# Minibinder replacements against a bacterial calcium-binding protein

The binder covers two adjoining surfaces of this bacterial calcium-binding protein: an extended stretch near the N-terminus, and a face of strands and loops where aliphatic and aromatic side chains lie among charged ones.

Target sequence: MTEQRNVRLGFETLEDRGVPAGVVRTSFHLGLLTLTGDNLNNSVRLQFGSTGRTVSILGLDNTVIAGPNFANGVRDISINMQGGNDLVLIWGGTLAGSVSMNMGQGSDRVIIGYTTIGNKLTITDPLGPIEVAITVATIQNSTAILSSPNDDTVTLVQSNFRGPFLLNTGNGADDVTLTGSNFNSSFLGLLGDGNDIIRLTNCFFGQPGVLDGGNGTDTLTQVGVIGTPVTISIP

Starting 78-residue minibinder: DKDIDLKLWKLTSDKDDKDDKNEYLVKLTYGGITPYFIVSAPKKEKDPEKILKSFLDKVKNAKDLDDLLSKKDYNIDL

Structure prediction before any mutation:
């Protein structure tokens, strides 16, 4: 590890003191696990089991889970967090099926780590800024990250995206960092209007792809990239 | 690009007493990269600065980013 000359320690809490904790309603029916937040700040953790069909749900930062907090026989997960500043944390294990999320309004965060999703991952954030962070994960089929016209942050680290990959950050000054990750099928990155920053480090793109910076002054940095997507509107 | 920034958020409730540890979400920012980690520390340790400084030692002792990410979870000795 390169020795660091400057270190900053920032301390933040997820708890919003003085604001009531929200409720996330869960239901499980015919293989579909559904999470529905309210318009307050909701934070949830999902943990997958080893079989690919179990999911544990934990409310974070005083978020209440109303309904099952464990399901067996899960095929797919549908999450709608609605309004508020929400967190979805998926940390560990394997799901055989798909995860679909709509983060709704507010400043939202999706964090996925050390997880295999056996089919599709869809993250939609229709209003407000989003941070998406995916670390040491495998998505066996398609991935779509579709964001609103706000300043978004997307960080993918040491992850495998085996199916078609679509990133649309919309307008806004977006910050996209792809590190040590494999995109084994098509890649389409649409960054929209705004001054966007894109960093690619040690990435593999196994099929032809496109990275479109859109309007504005966009910055692309590349180190150790194999199969670089065709760039459009990037100086 | 040379700076390390560490931020910490508590994930577990003190009312959950199945374990003598709390779990924390830690965001590491280094060179434009922002990976996350889950870090466990004793419930009696209330000072987030001590927790982050102990995790920083793990970061400094890692061979590289791949080595640091090879573990899903970190336990902090205090």
């Amino acid at each position: 590890m390169t020795e660091q000359r400057n270190v900053r320690l920032g301390f933040e809490t997820l708890e919003d003191r003085g604001v009531p904790a929200g409720v996330v309603r869960t239901s499980f029916h015919l293989g579909l696990l559904t999470l529905t937040g309210d318009n307050l700040n909701n934070s949830v953790r999902l943990q997958f089991g080893s079989t690919g069909r179990t999911v544990s749900i934990l409310g974070l930062d005083n978020t209440v889970i109303a309904g099952p907090n464990f399901a067996n026989g899960v095929r797919d997960i549908s999450i709608n967090m609605q309004g508020g500043n929400d967190l979805v944390l998926i940390w560990g294990g394997t799901l055989a099926g798909s995860v679909s999320m709509n983060m709704g309004q507010g400043s939202d965060r999706v964090i996925i780590g050390y997880t295999t999703i056996g089919n599709k991952l869809t993250i939609t954030d229709p209003l407000g800024p989003i941070e998406v962070a995916i670390t040491v994960a495998t998505i066996q089929n398609s991935t779509a990250i579709l964001s609103s016209p706000n300043d978004d942050t997307v960080t993918l680290v040491q992850s495998n995206f085996r199916g078609p990959f679509l990133l649309n950050t919309g307008n806004g000054a977006d910050d996209v960092t792809l590190t040590g990750s494999n995109f084994n099928s098509s890649f389409l990155g649409l960054l929209g209007d705004g001054n966007d920053i894109i960093r690619l480090t040690n990435c593999f793109f196994g099929q032809p792809g496109v990275l479109d910076g859109g309007n504005g002054t966009d910055t692309l940095t590349q180190v150790g990239v194999i199969g670089t997507p065709v760039t459009i509107s990037i100086p | 690009d040379k700076d390390i920034d560490l931020k910490l958020w508590k994930l577990t409730s003190d009312k959950d007493d199945k374990d003598d540890k709390n779990e924390y979400l830690v965001k590491l920012t280094y060179g434009g990269i922002t990976p996350y980690f889950i870090v466990s520390a004793p419930k009696k340790e209330k000072d987030p600065e001590k927790i982050l400084k102990s995790f920083l030692d793990k970061v400094k002792n890692a061979k590289d980013l791949d080595d640091l990410l090879s573990k899903k979870d970190y336990n902090i000795d205090l």

All structures and binding outcomes here come from computation, and none has been measured. Each trial makes replacements in the template, meaning the best design so far.

## Trial 1: Leu8 to Lys, Trp9 to Gln, Lys63 to Phe

In the binder's first strand, Leu8 grazes target Gly10, Glu12 and Thr13, while Trp9 rests against target Glu12, Thr13 and Leu14. Lys63, in a loop, has no regular partner.

This variant is predicted to bind the target far worse, and is dropped. It cannot be placed reliably on the target. Losing two hydrophobic strand residues may be responsible, but the replacements are not tested separately.

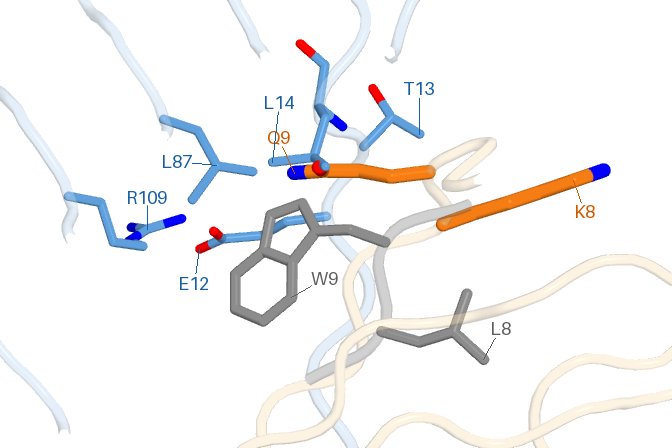
Trp9 to Gln and Leu8 to Lys, overlaid on the template's pose near target Glu12, Thr13 and Leu14, with old side chains gray, new ones orange and target residues blue. Only one of the repeated predictions is pictured each time, with dashes for its possible hydrogen bonds; a bond that most other predictions lack is treated as absent in the text.

## Trial 2: Leu6 to Phe, Lys7 to His, Leu8 to Ala

All three sit in the binder's first strand. Leu6 forms backbone hydrogen bonds with target Arg8 and Gly10 and leans on target Leu9. Lys7 touches target Gly10, and Leu8 skims the same stretch.

The variant's predicted grip is far looser than before, so the template stays. No dependable arrangement emerges, perhaps because changing consecutive residues unsettles the strand.

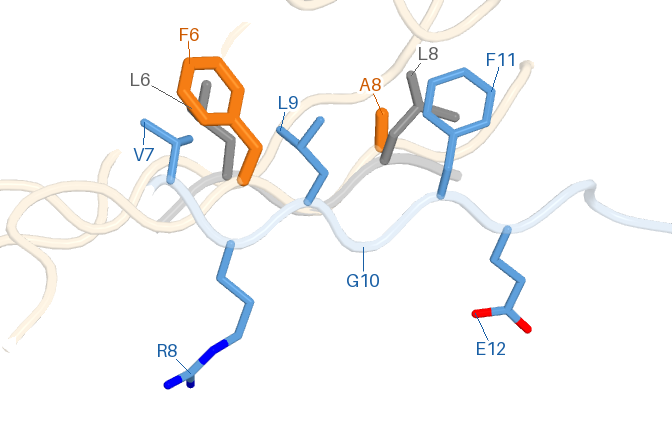
Leu6 to Phe and Leu8 to Ala beside target Val7 through Glu12.

## Trial 3: Tyr30 to Ala

Tyr30, in the binder's second strand, makes no lasting contact with the target.

On this prediction, the replacement would weaken binding, and it is not kept. Ala30 has no partner either, but binder Leu69 and Lys71 lose their backbone hydrogen bonds to target Tyr114, and binder Lys72 leaves target Trp91. The tyrosine ring may support the fold that positions these residues.

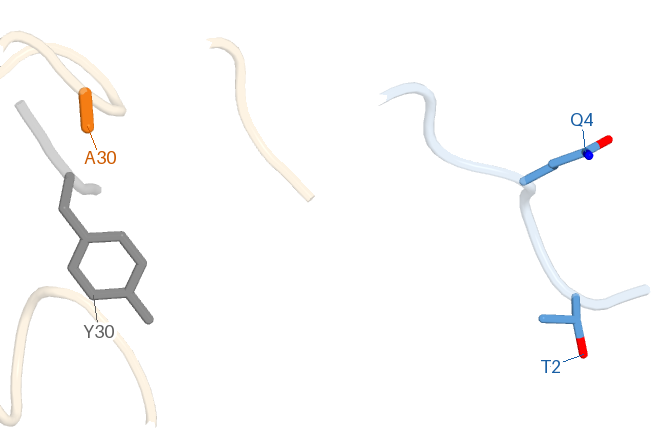
Tyr30 to Ala, with target Thr2 and Gln4.

## Trial 4: Leu6 to Gly

Leu6 pairs the binder's first strand with the backbone of target Arg8 and Gly10, and contacts target Leu9.

Under this replacement, predicted affinity goes up, and Gly6 enters the template. The glycine only brushes target Gly10 and Phe11, while binder Leu56 now reaches target Leu9. Binder Ile4, Trp9 and Pro48 lose contacts with target Asn6, Glu12 and Phe11, respectively. The contacts alone do not explain the gain, though a more flexible strand may let the rest of the binder settle better.

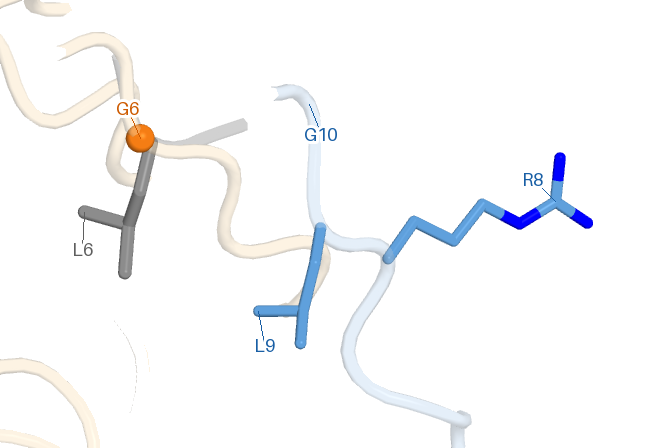
Leu6 to Gly beside target Arg8, Leu9 and Gly10.

## Trial 5: Gly6 to Ile

Gly6 lies in the binder's first strand, in light contact with target Gly10 and Phe11.

The computed result for binding is a loss relative to the template, which keeps Gly6. Ile6 restores backbone pairing with target Arg8 and Gly10 and touches target Leu9. However, the binder moves: its Glu49 and Leu52 leave target Phe11, and its Lys7 no longer rests against target Glu12. As with leucine, closer pairing here may constrain the fit elsewhere.

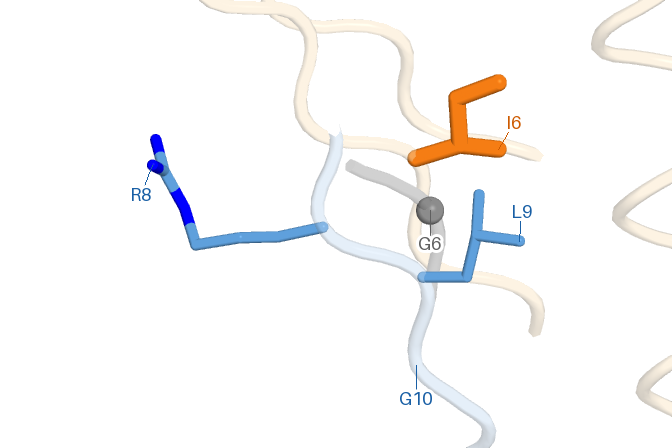
Gly6 to Ile beside target Arg8, Leu9 and Gly10.

## Trial 6: Gly6 to Leu, Ile38 to Gln, Leu69 to Phe

Gly6 skims target Gly10 and Phe11, and third-strand Ile38 meets target Trp91. Leu69, in the second helix, contacts target Thr135, Val136 and Gln158, with a backbone hydrogen bond to target Tyr114.

The predicted binding call is a large loss, and the template is unchanged. In the repositioned binder, Leu6 pairs with target Gly10 and Gln38 still meets target Trp91. Phe69 only grazes target Val157, Gln158 and Thr179, and binder Lys72 slips off target Trp91 and Tyr114. The ring may fit poorly where leucine sat, although Leu6 is already known to be less favored than glycine.

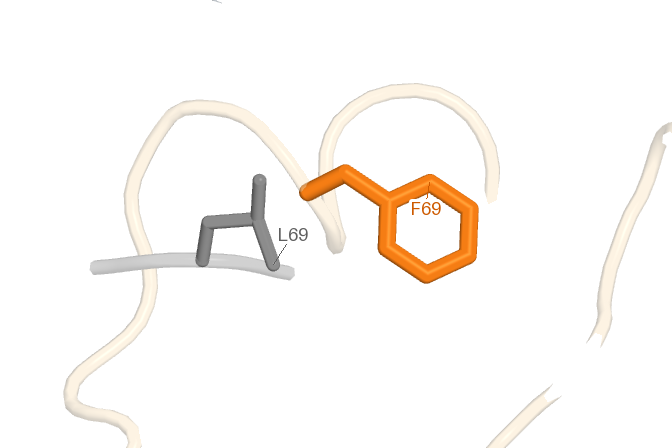
Leu69 to Phe, with the old binder overlaid on the new pose and no target residue near enough to draw.

## Trial 7: Ile4 to Leu, Lys72 to Met, Asp73 to Tyr

First-strand Ile4 touches target Val7 and pairs with the backbone of target Arg8. In a binder loop, Lys72 lies against target Trp91 and Tyr114, and Asp73 hydrogen-bonds to that tryptophan.

This variant is expected to bind far worse, and is set aside. The binder sits differently, with Leu4 keeping only the backbone pairing. Met72 makes a backbone hydrogen bond to target Tyr114, which Tyr73 brushes, but neither holds target Trp91. Losing that hold plausibly contributes.

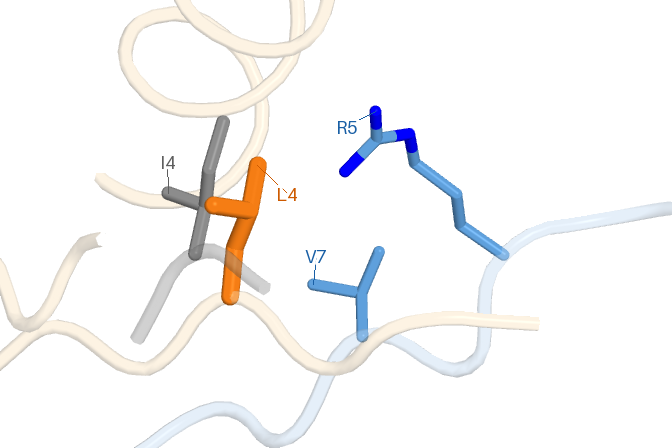
Ile4 to Leu near target Arg5 and Val7.

## Trial 8: Asp3 to Glu, Glu23 to Gln, Lys72 to Ala

Asp3, in the binder's opening loop, has no consistent partner. Second-strand Glu23 forms a salt bridge with target Arg45, and Lys72 contacts target Trp91 and Tyr114.

The modelled grip is much looser than before, and nothing carries forward. The binder is displaced and Glu3 stays unengaged. Gln23 offers target Arg45 only a neutral hydrogen bond, and Ala72 reaches target Tyr114 but not Trp91. Both the missing charge and the shorter side chain could matter.

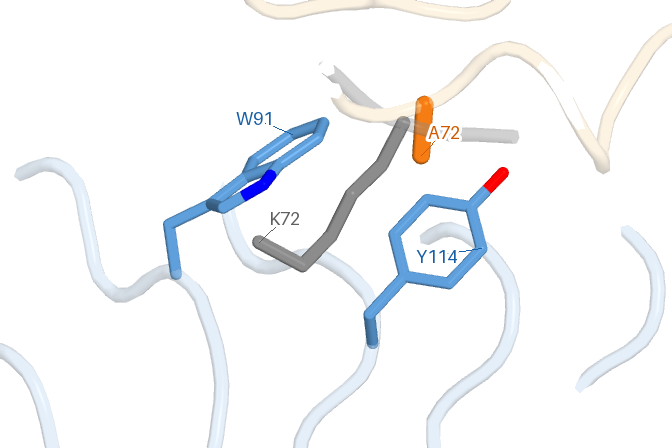
Lys72 to Ala beside target Trp91 and Tyr114.

## Trial 9: Leu8 to Gln, Phe37 to Gln, Lys72 to Phe

Leu8 pairs with the backbone of target Glu12. Third-strand Phe37 lightly touches target Trp91, and Lys72 lies against target Trp91 and Tyr114.

On this prediction, binding would be far weaker, so the template stands. The complex has no trustworthy geometry. Making two hydrophobic strand residues polar may destabilize the binder, but there are no contacts to confirm this.

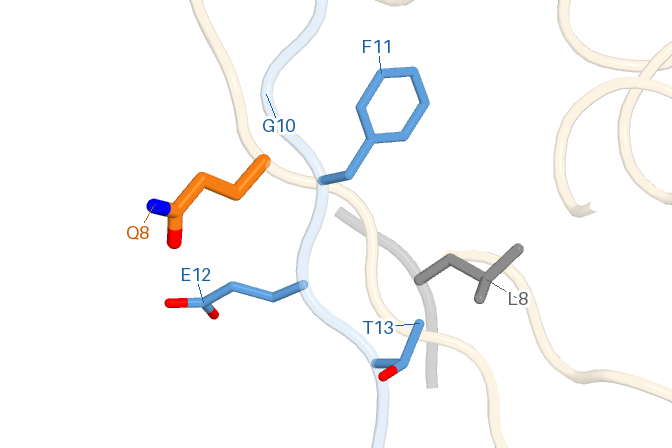
Leu8 to Gln, overlaid on the template's pose near target Gly10 through Thr13.

## Trial 10: Asp5 to Asn

Asp5, in the binder's first strand, rests against target Arg8.

With this replacement, predicted affinity goes down, and Asp5 is retained. Asn5 keeps the contact, while binder Lys53 and Leu65 pick up target Leu9 and Val157, respectively. These contacts do not account for the loss. A negative charge near the arginine may help even without a salt bridge.

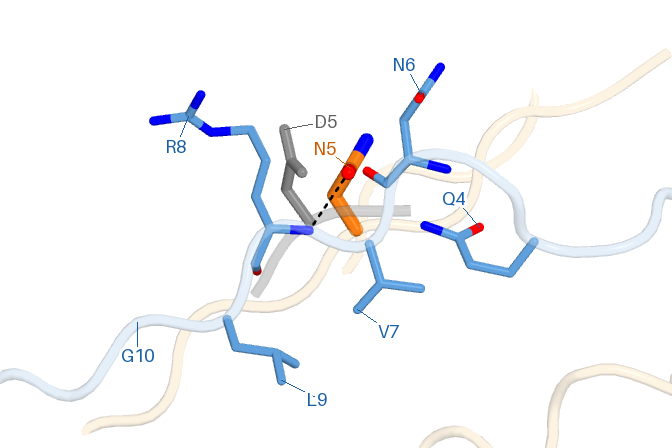
Asp5 to Asn near target Val7, Arg8 and Leu9.

## Trial 11: Gly6 to Val, Lys7 to Arg, Thr34 to Asn

Gly6 brushes target Gly10 and Phe11, and Lys7 forms a salt bridge with target Glu12. Thr34, in a binder loop, grazes target Glu131 and Thr155.

The computed result is a large loss in binding relative to the template, and the variant is discarded. Val6 pairs with target Arg8 and Gly10, Arg7 keeps the salt bridge, and Asn34 remains peripheral. The binder moves, pulling its Glu49 and Leu52 off target Phe11. The resemblance to Ile6 points toward valine without isolating it.

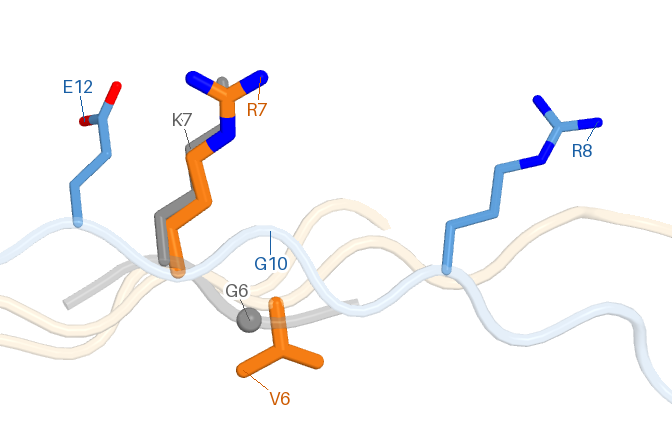
Gly6 to Val and Lys7 to Arg beside target Arg8, Gly10 and Glu12.

## Trial 12: Thr34 to Lys, Lys53 to Asn, Lys71 to Gln

Two binder loop residues make glancing contacts: Thr34 with target Glu131 and Thr155, and Lys71 with target Tyr114. Lys53, in the first helix, has no stable partner.

The predicted binding call is a gain, and all three replacements join the template. Lys34 and Asn53 stay clear of the target. Gln71 makes a backbone hydrogen bond to target Tyr114, and binder Leu25 meets target Ile111. Losses include binder Lys7's salt bridge and Ile4's backbone pairing. Better seating on the target's strand face may compensate, but no single replacement can be credited.

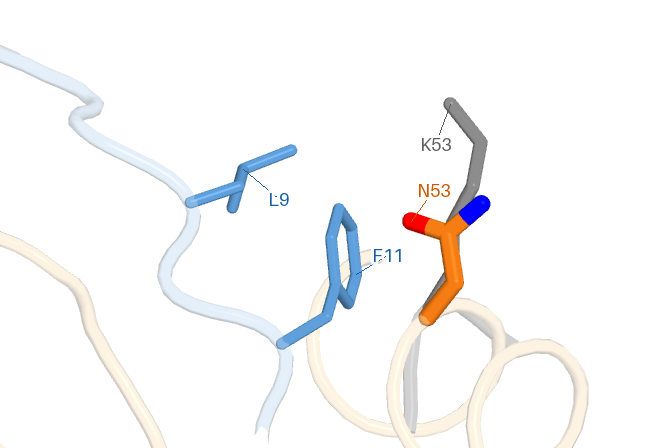
Lys53 to Asn near target Leu9 and Phe11.

## Trial 13: Lys2 to Asn, Leu8 to Gln, Leu25 to Ala

Lys2, in the opening loop, is unengaged. Leu8 skims target Glu12 and Thr13, and second-strand Leu25 contacts target Ile111.

This variant is predicted to bind much worse, and is not adopted. Its placement is unresolved, as in every trial that replaces Leu8. That leucine may be structurally important, though trimming Leu25 could also remove useful hydrophobic contact.

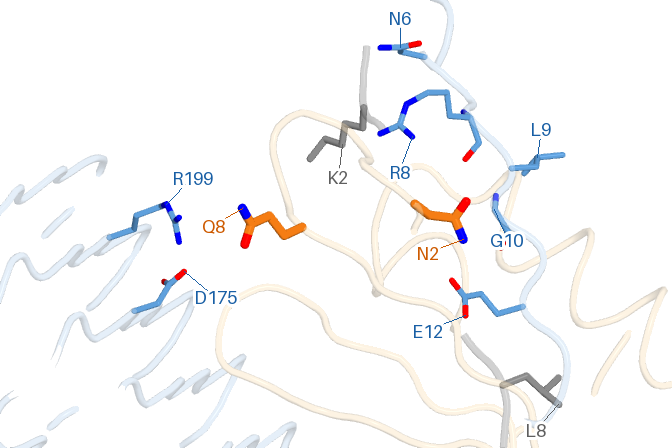
Leu8 to Gln and Lys2 to Asn, overlaid on the template's pose near target Asn6, Arg8, Gly10 and Glu12.

## Trial 14: Gly6 to Arg, Leu11 to Ile, Leu69 to Asp

Gly6 grazes target Gly10, and loop residue Leu11 nestles against target Leu60 and Leu89. Leu69 touches target Gln158 and hydrogen-bonds through its backbone to target Tyr114.

The predicted grip is far looser than before, leaving the template in place. In the altered arrangement, Arg6 finds no partner, while Ile11 keeps both target leucines and adds target Arg45. Asp69 only brushes target Gln158, and binder Lys27 comes near the similarly charged target Arg109. Aspartate may suit leucine's site poorly, but its share is unknown.

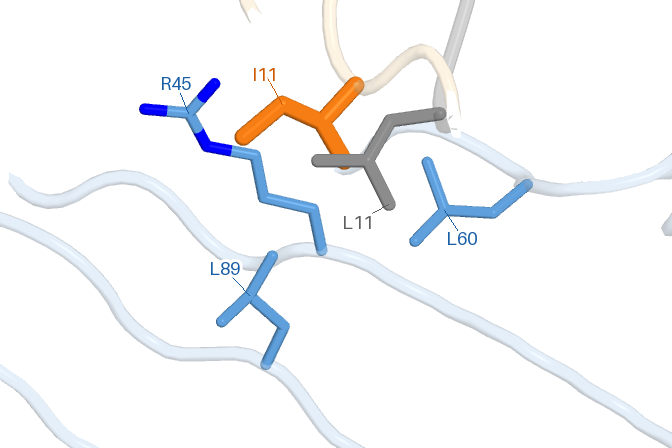
Leu11 to Ile among target Arg45, Leu60 and Leu89.

## Trial 15: Ile38 to Phe, Asn53 to Lys, Tyr74 to Phe

Ile38 contacts target Trp91. Neither Asn53 nor fourth-strand Tyr74 regularly touches the target.

On this prediction, binding would be weaker, so the template is retained. Phe38 spreads across target Arg45, Leu89 and Trp91, Lys53 grazes target Leu9, and Phe74 stays out of contact. The broader contact leaves the loss unexplained.

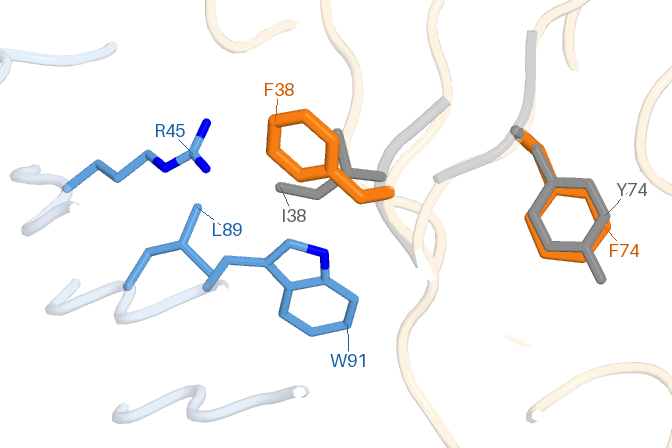
Ile38 to Phe and Tyr74 to Phe, with target Arg45, Leu89 and Trp91.

## The resulting design

The best design comes from trial 12 and carries Leu6 to Gly, Thr34 to Lys, Lys53 to Asn and Lys71 to Gln. It is predicted to bind far better than the start, with a confidently modelled interface.

Final sequence: DKDIDGKLWKLTSDKDDKDDKNEYLVKLTYGGIKPYFIVSAPKKEKDPEKILNSFLDKVKNAKDLDDLLSQKDYNIDL

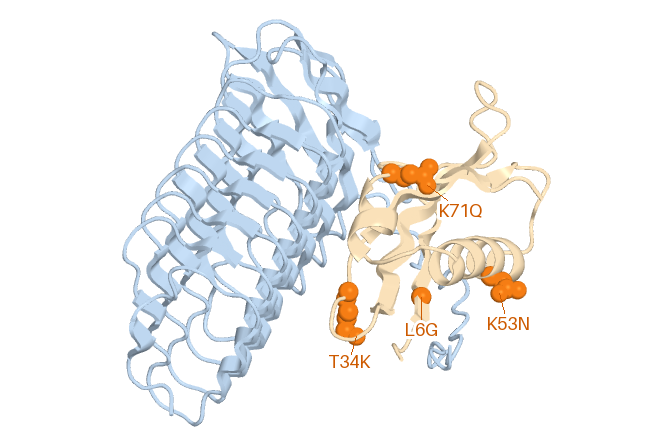
The whole final complex, with the target pale blue, the binder pale orange and side chains that differ from the start as orange spheres.

## What this target wants from a binder

The predictions favor hydrophobic binder side chains on the target's strand face and nearby loops: Leu11 against Leu60 and Leu89, Leu25 against Ile111, Ile33 against Thr179, and Ile38 against Trp91. Binder Tyr36 covers target Ile111 and Ala133 while hydrogen-bonding to target Arg109 and Glu131. Complementary charges pair binder Glu23 with target Arg45 and binder Lys27 with target Glu131.

Around target Trp91, Tyr114 and Gln158, the favored design uses binder Leu69, a long side chain at 72, backbone hydrogen bonds from 69, 71 and 72, and polar contacts from Asp66 and Asp73. Along the target's N-terminal stretch, binder Trp9, Glu49 and Lys60 meet Leu14, Phe11 and Val7, respectively.

Single replacements support keeping glycine at binder position 6, aspartate at 5 and tyrosine at 30. Evidence against replacing binder Leu8, Leu69 or Lys72 comes only from combined changes and is less certain. The predictions also caution against adding contacts for their own sake, since extra strand pairing at position 6 accompanies weaker expected binding.